# An antibody interface on the molybdopterin synthase sulfur carrier subunit

A lysine on a helix stands out in this site on the molybdopterin synthase sulfur carrier subunit from Bacillales. In the starting antibody Fv complex, it pairs with two binder aspartates while also lying against a binder phenylalanine. Nearby are a leucine-rich strand and an acidic loop.

Target sequence: MIKILLFASLQEEIGSDSLLLEDTECTVKEVKNFIESKYPYVDLQQVLTAVNEEFSNEETIVKSGDIVAFLPPVSGG

Starting Fv: VH: QVQLVQSGAEVKKPGASVKVSCKASGYTFTGDYMHWVRQAPGQGLEWMGYINPVDGKAKYHQNFKDRVTMTRDTSISTAYMELSRLRSDDTAVYYCARTDIFIEDSEILTYWGQGTTVTVSS VL: DIVMSQSPSSLSASVGDRVTITCKSSQSLYLSDLGKNLLAWYQQKPGKSPKLLIYWASSRASGVPDRFSGSGSGTDFTLTISSLQPEDFATYYCQQFVDGRTFGQGTKLEIK

Computed backbone of the complex, before any changes:
Amino acid sequence: MIKILLFASLQEEIGSDSLLLEDTECTVKEVKNFIESKYPYVDLQQVLTAVNEEFSNEETIVKSGDIVAFLPPVSGG
Amino acid sequence: QVQLVQSGAEVKKPGASVKVSCKASGYTFTGDYMHWVRQAPGQGLEWMGYINPVDGKAKYHQNFKDRVTMTRDTSISTAYMELSRLRSDDTAVYYCARTDIFIEDSEILTYWGQGTTVTVSS
Amino acid sequence: DIVMSQSPSSLSASVGDRVTITCKSSQSLYLSDLGKNLLAWYQQKPGKSPKLLIYWASSRASGVPDRFSGSGSGTDFTLTISSLQPEDFATYYCQQFVDGRTFGQGTKLEIK
């Protein structure tokens, strides 16, 4: 299981503060694609991503037991 | 209304291959995994694996890893399971079934296809 | 693999009886992040596809009568039918969904 933490507006858009992905290994880009396929109004292209509390890019490999966090971009407001 | 409609019954000889289709309707095909489960006559349910329809990657149970291939065609919302090098003990009903790609979403619960009977006889 | 063991393998009972089927897993099915046990129960009648009865160990699926209940936690789980009806004669399977989807071997419930 890969745990996905959702923050700020993403929680309201998806209706949960977290998701559990059954896949055992994938990239951050693939995780984003799975979420956007299930929740088509969600846009994760500009979110900040952390894997196990370290900032990461879309090519980062995520494995079972890992935690992925998506933080939406904050405009100066 | 969610529906999973499978291809018709097949009779095969040992050593051949079979490809069963499962056409999905009534939901977003790319939002759920498609699982394959078989049941030999008088026996229990045996999980074979699943395919993630978004990326086409599959996870196979160890017992089938060398002989099964799961694929999908998202343009027609259809999943496929191909089992090769058939033996007589592969005679079974083969089911497709779907589950949510994310565990917390219970709104999309498991729906099963009607089953496809595959008979392997010499 | 997580191994699922059901008991009994077969059971004879009469209409109106209380029936209990047990399921044991080789590993805990409790997922602390959800506070849930990732176990399901299915009913299957001859010639038919399996039907989901219970998910998360104790939640009844839509349309499932109140006489069906699930209980248990961790590695030990129970399906109970409180007052057996004629349509309940079937085979029952537990299934884990922590890692893959492995089933118990089934419990065949027959009319006495």

Every structure and outcome here is computed rather than measured, with each effect judged from a predicted interface. Binder residues are marked VH or VL, and numbering runs sequentially along each chain.

## The strand and the acidic loop

VH E104→D with VL L31→Y, compared with the starting design, produces looser predicted binding. VH E104 originally rests against target L19, and VL L31 grazes target L20. The variant cannot be placed reliably, so the cost could come from the shorter acid, the bulkier ring or both.

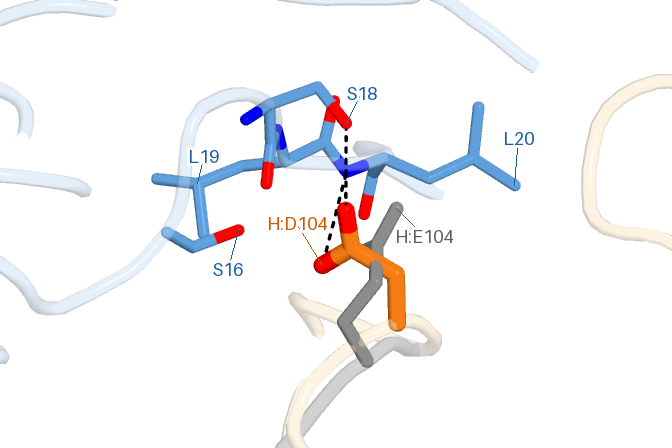
VH E104→D is shown near target S16, S18, L19 and L20, with the old side chain gray, the new one orange and target residues blue. Dashes in these pictures mark polar contacts in a single prediction; the text goes by what most predictions agree on, which may be fewer bonds.

Introduced into the binder, VL L34→G gives a predicted affinity that is severely compromised. The leucine lies against target L20, and glycine has no side chain to offer there. No dependable pose emerges, but losing this hydrophobic contact and loosening CDR-L1 are plausible causes.

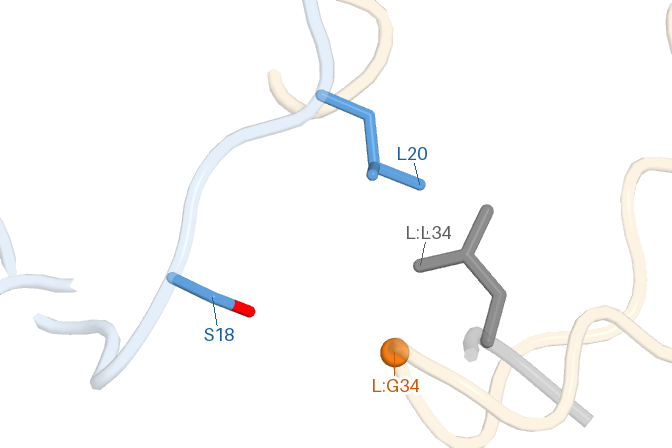
VL L34→G is shown with target S18 and L20.

The VL R101→H variant is predicted to be a far worse binder than the starting design. The arginine forms a salt bridge with target E22. Histidine is shorter and mostly neutral, so it probably cannot keep that pairing, although its placement is uncertain.

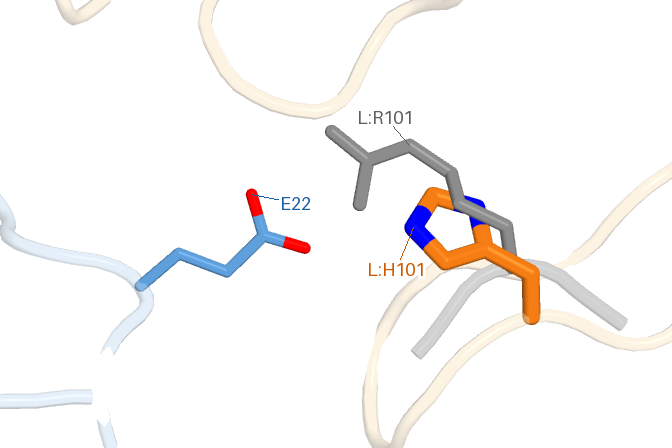
VL R101→H is shown with target E22, with the variant laid onto the earlier pose.

## The helix face

VH K57→Y with VH D100→A produces looser predicted binding than the start. VH K57 pairs with target E30 and VH D100 with target K38, so both mutations remove a charge complementary to the helix. The resulting pose is uncertain, and their effects cannot be separated.

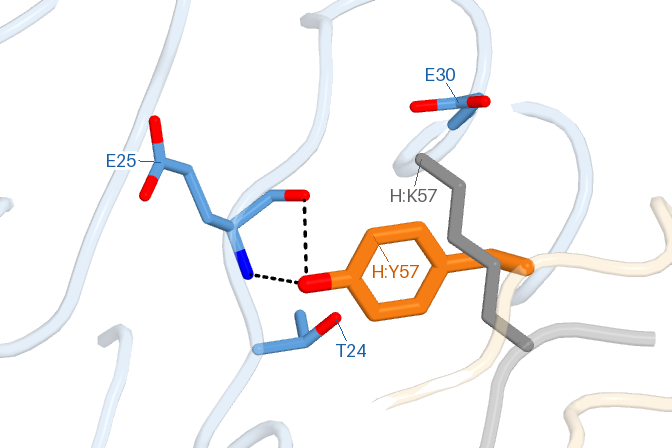
VH K57→Y is shown with target T24, E25 and E30.

Together, VH T30→S and VH G31→K reduce the computed affinity. The original residues only brush target S37 and K38, respectively. A new lysine might repel target K38, but there is no reliable structure to support that inference.

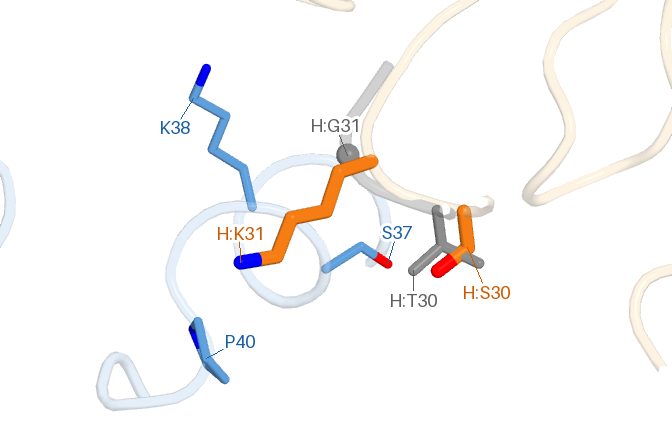
VH G31→K and VH T30→S are shown with target S37, K38 and P40.

The variant combining VH K59→N, VH F102→W and VL L38→V is expected to bind far worse than the start. VH F102 nestles among target I4, L19, L21, F34, I35, K38 and Y39, whereas VH K59 only skims target T24 and VL L38 skims target M1. Tryptophan may be too large for this pocket between strand and helix, though three mutations and an unresolved pose leave the cause open.

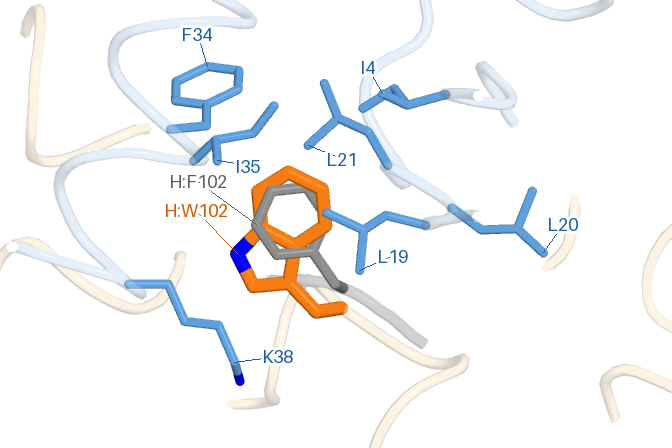
VH F102→W is shown with target I4, L19, L20, L21, F34, I35 and K38.

## CDR-H3 along the strand

VH E104→I, compared with the start, produces tighter predicted binding. Both side chains lie against target L19. In this pose the glutamate has no salt bridge, so a nonpolar residue presumably suits the leucine better. The mutation is carried forward in the best design so far.

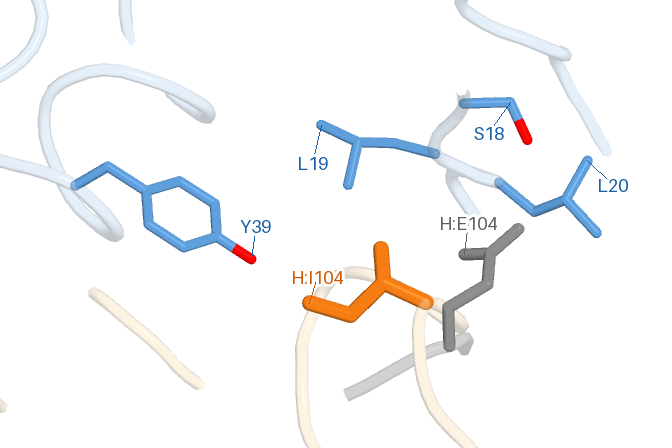
VH E104→I is shown with target S18, L19, L20 and Y39.

Introduced into that design, VH G31→E and VH I104→Q compromise the predicted affinity. The glutamine retains contact with target L19 and adds a hydrogen bond to the backbone of target S18. The glutamate only brushes target S37 and K38, while neighbouring VH D32 loses its salt bridge to K38. That loss, or greater polarity beside target L19, may outweigh the new bond.

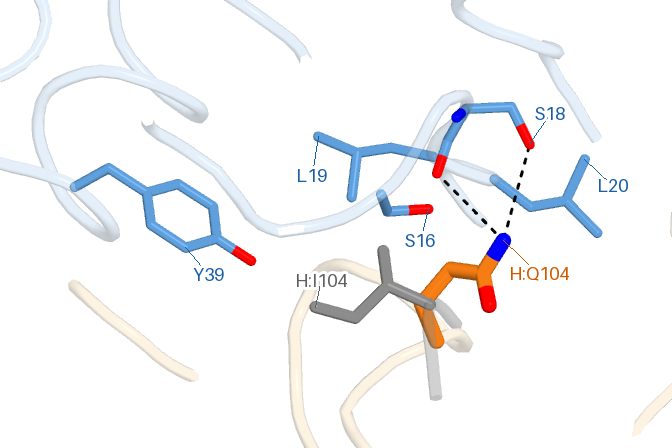
VH I104→Q is shown with target S16, S18, L19, L20 and Y39.

The variant with VH N52→K and VH F102→P is modelled as a far worse binder than the best design so far. VH N52 sits against target F34, and VH F102 fills the pocket. With no trustworthy new pose, one can only infer that proline is a poor replacement for the ring in this arrangement of the loop.

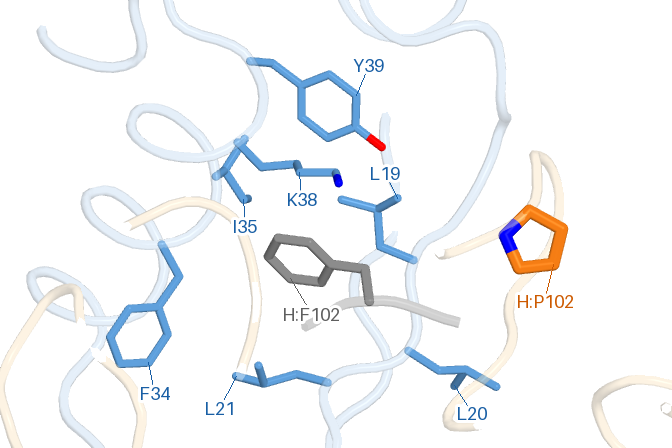
VH F102→P is shown with target L19, L20, L21, F34, I35, K38 and Y39, with the variant laid onto the earlier pose.

VH N52→K, F102→P and I103→T together produce looser predicted binding than the best design so far. VH K52 forms a salt bridge with target D23, and VH Y33 and Y50 gain hydrogen bonds to the backbone of target E22. However, the proline merely grazes target L19, K38 and Y39. The threonine also gives up the isoleucine's contact with target M1 and its backbone hydrogen bond to target L20. Even so, the penalty is smaller than in the preceding variant, which differs only in lacking the threonine.

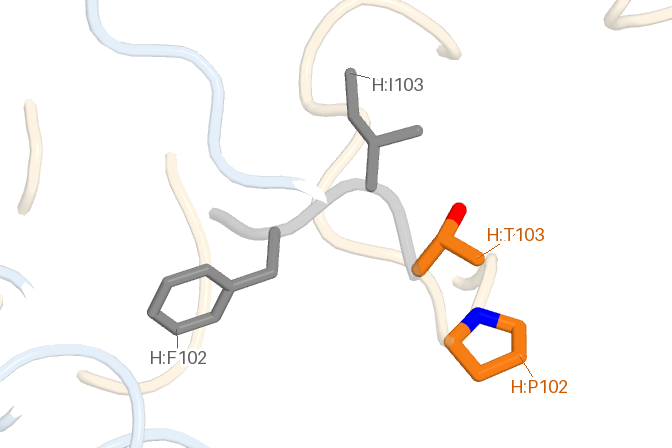
VH F102→P and VH I103→T are shown with the old binder laid onto the new pose.

Introduced together, VH N52→K, I103→T and I104→E give a predicted affinity that is greatly improved. VH K52 keeps contact with target F34 and adds a salt bridge to target D23. VH T103 now lies against target S16, and the restored VH E104 pairs with target K3 and hydrogen bonds to target S18.

The loop appears to have shifted register. VH F102 leaves target L19, F34 and I35 and takes over the backbone bond to target L20, while VH I101 occupies the pocket. This could explain why glutamate suits VH 104 here: it now has a positive partner. No mutation earns the credit alone, and all three are carried forward.

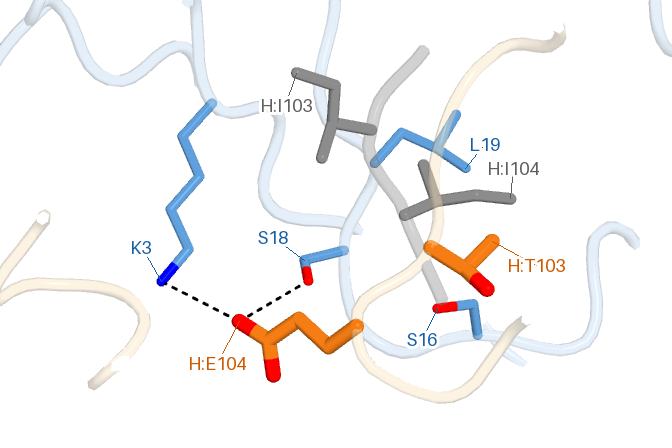
VH I104→E and VH I103→T are shown with target K3, S16, S18 and L19, with the old binder laid onto the new pose.

## The target's N terminus and the central loops

The VL V98→Y variant is predicted to bind about as well as the best design so far. Valine only skims target M1, and tyrosine only skims target M1 and S64. The larger side chain seems to find room but little to grip, so valine stays.

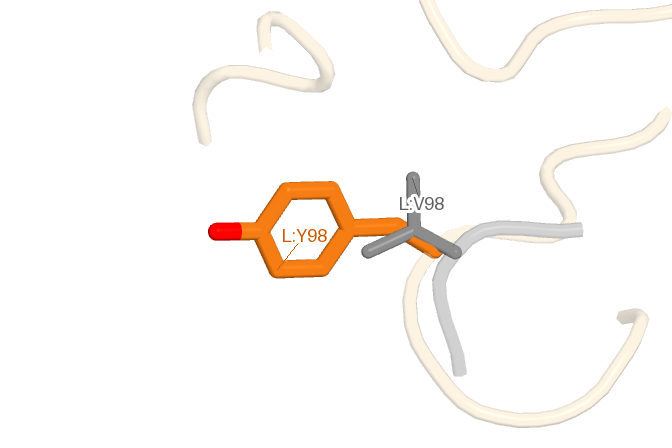
VL V98→Y is shown in close-up.

VH G31→A, D32→Y and F102→P together produce much looser predicted binding. Beforehand, VH G31 lightly touches the helix, VH D32 pairs with target K38, and VH F102 lies against target M1, L20 and E22. Losing the salt bridge or crowding the helix may contribute, but the variant has no dependable pose and no mutation is isolated.

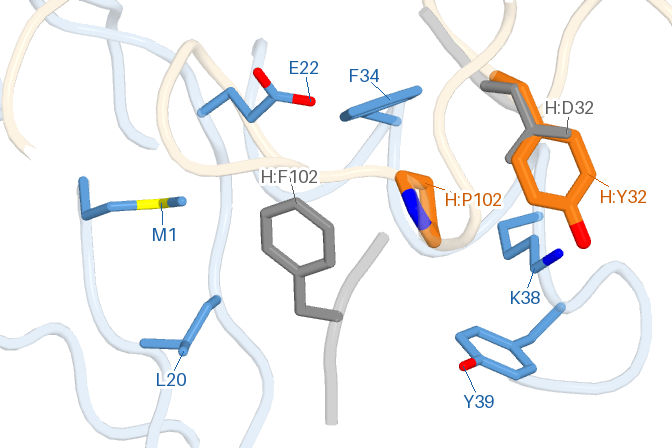
VH F102→P and VH D32→Y are shown with target M1, L20, E22, F34, K38 and Y39, with the variant laid onto the earlier pose.

Combined, VH Y33→P, VH I101→F and VL F97→T sharply reduce the computed affinity. VH Y33 hydrogen bonds to target D23 and the backbone of E22. VH I101 fits among target L19, L21, F34 and K38, and VL F97 rests on target M1. The new pose is uncertain, but removing two aromatic contacts while enlarging the pocket residue could disturb several anchors at once.

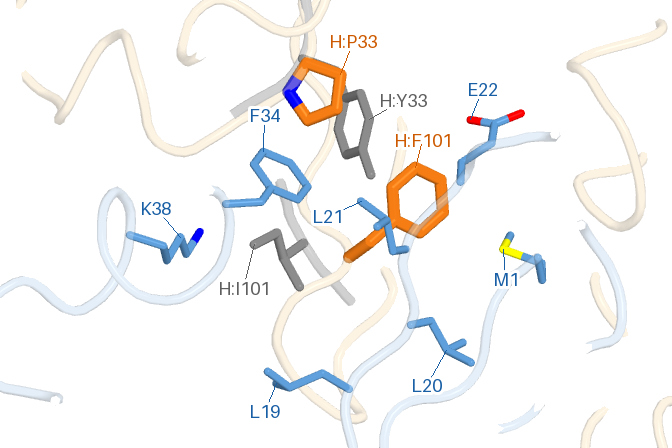
VH I101→F and VH Y33→P are shown with target M1, L19, L20, L21, E22, F34 and K38.

The variant with VH F102→P and VL D33→S is predicted to be a better binder than the best design so far, and both mutations are kept. Proline gives up the ring's packing but retains the backbone hydrogen bond with target L20, for which its carbonyl can serve as acceptor. At VL 33, a backbone hydrogen bond to target K3 gives way to packing against target G65 and I67. VL L31 gains contact with target G65 and VL L34 with target M1, although VH E104 loses its bond to target S18.

Proline may be acceptable here because VH 102 no longer fills the pocket and CDR-H1 is intact. Its contribution cannot be separated from the serine's.

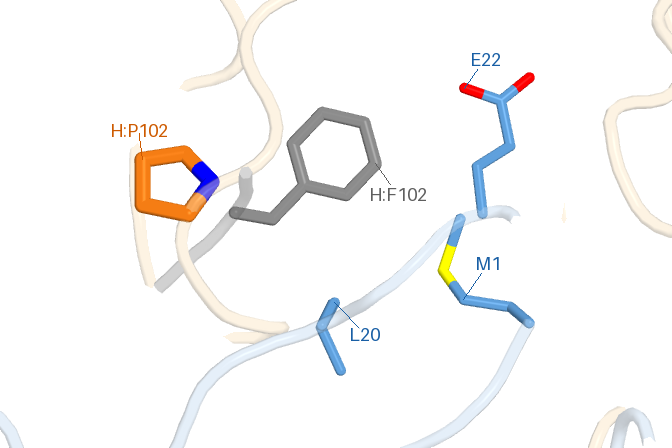
VH F102→P is shown with target M1, L20 and E22.

## The interface as a whole

The best design overall carries VH N52→K, F102→P and I103→T, together with VL D33→S. It is predicted to bind far better than the start, and its interface is modelled with confidence.

Final Fv: VH: QVQLVQSGAEVKKPGASVKVSCKASGYTFTGDYMHWVRQAPGQGLEWMGYIKPVDGKAKYHQNFKDRVTMTRDTSISTAYMELSRLRSDDTAVYYCARTDIPTEDSEILTYWGQGTTVTVSS VL: DIVMSQSPSSLSASVGDRVTITCKSSQSLYLSSLGKNLLAWYQQKPGKSPKLLIYWASSRASGVPDRFSGSGSGTDFTLTISSLQPEDFATYYCQQFVDGRTFGQGTKLEIK

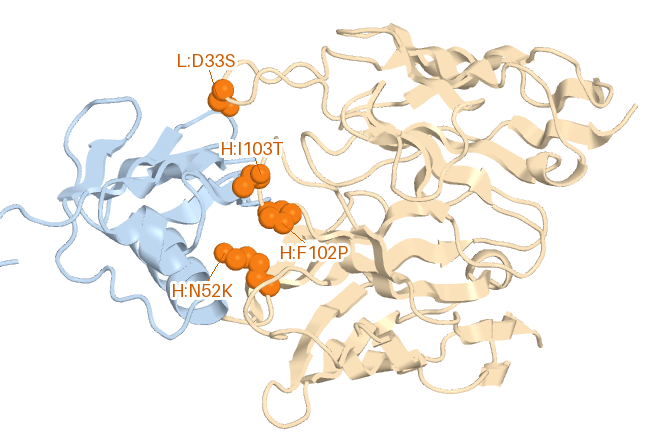
The final complex is shown with the target pale blue, the binder pale orange and the side chains that differ from the start as orange spheres.

The predictions favor complementary charges: VL R101 opposite target E22, VH K52 opposite target D23, VH K57 opposite target E30, and VH E104 where it can reach target K3. When VH 104 lies against target L19 instead, they prefer isoleucine.

They also favor hydrophobic cover for target M1 and L20, supplied by VL L34 with VL L31, L38, W56 and F97. VH Y33 offers both a ring and hydrogen bonds to the acidic loop, the CDR-H3 backbone bonds to target L20, and a small serine at VL 33 fits against target G65 and I67.

The clearest changes to avoid are stripping the side chain from VL L34 and replacing the arginine at VL 101 with histidine. Combined mutations also argue, less directly, against removing the charges that face the helix, disrupting CDR-H1, or changing the size of whichever CDR-H3 residue occupies the pocket between strand and helix.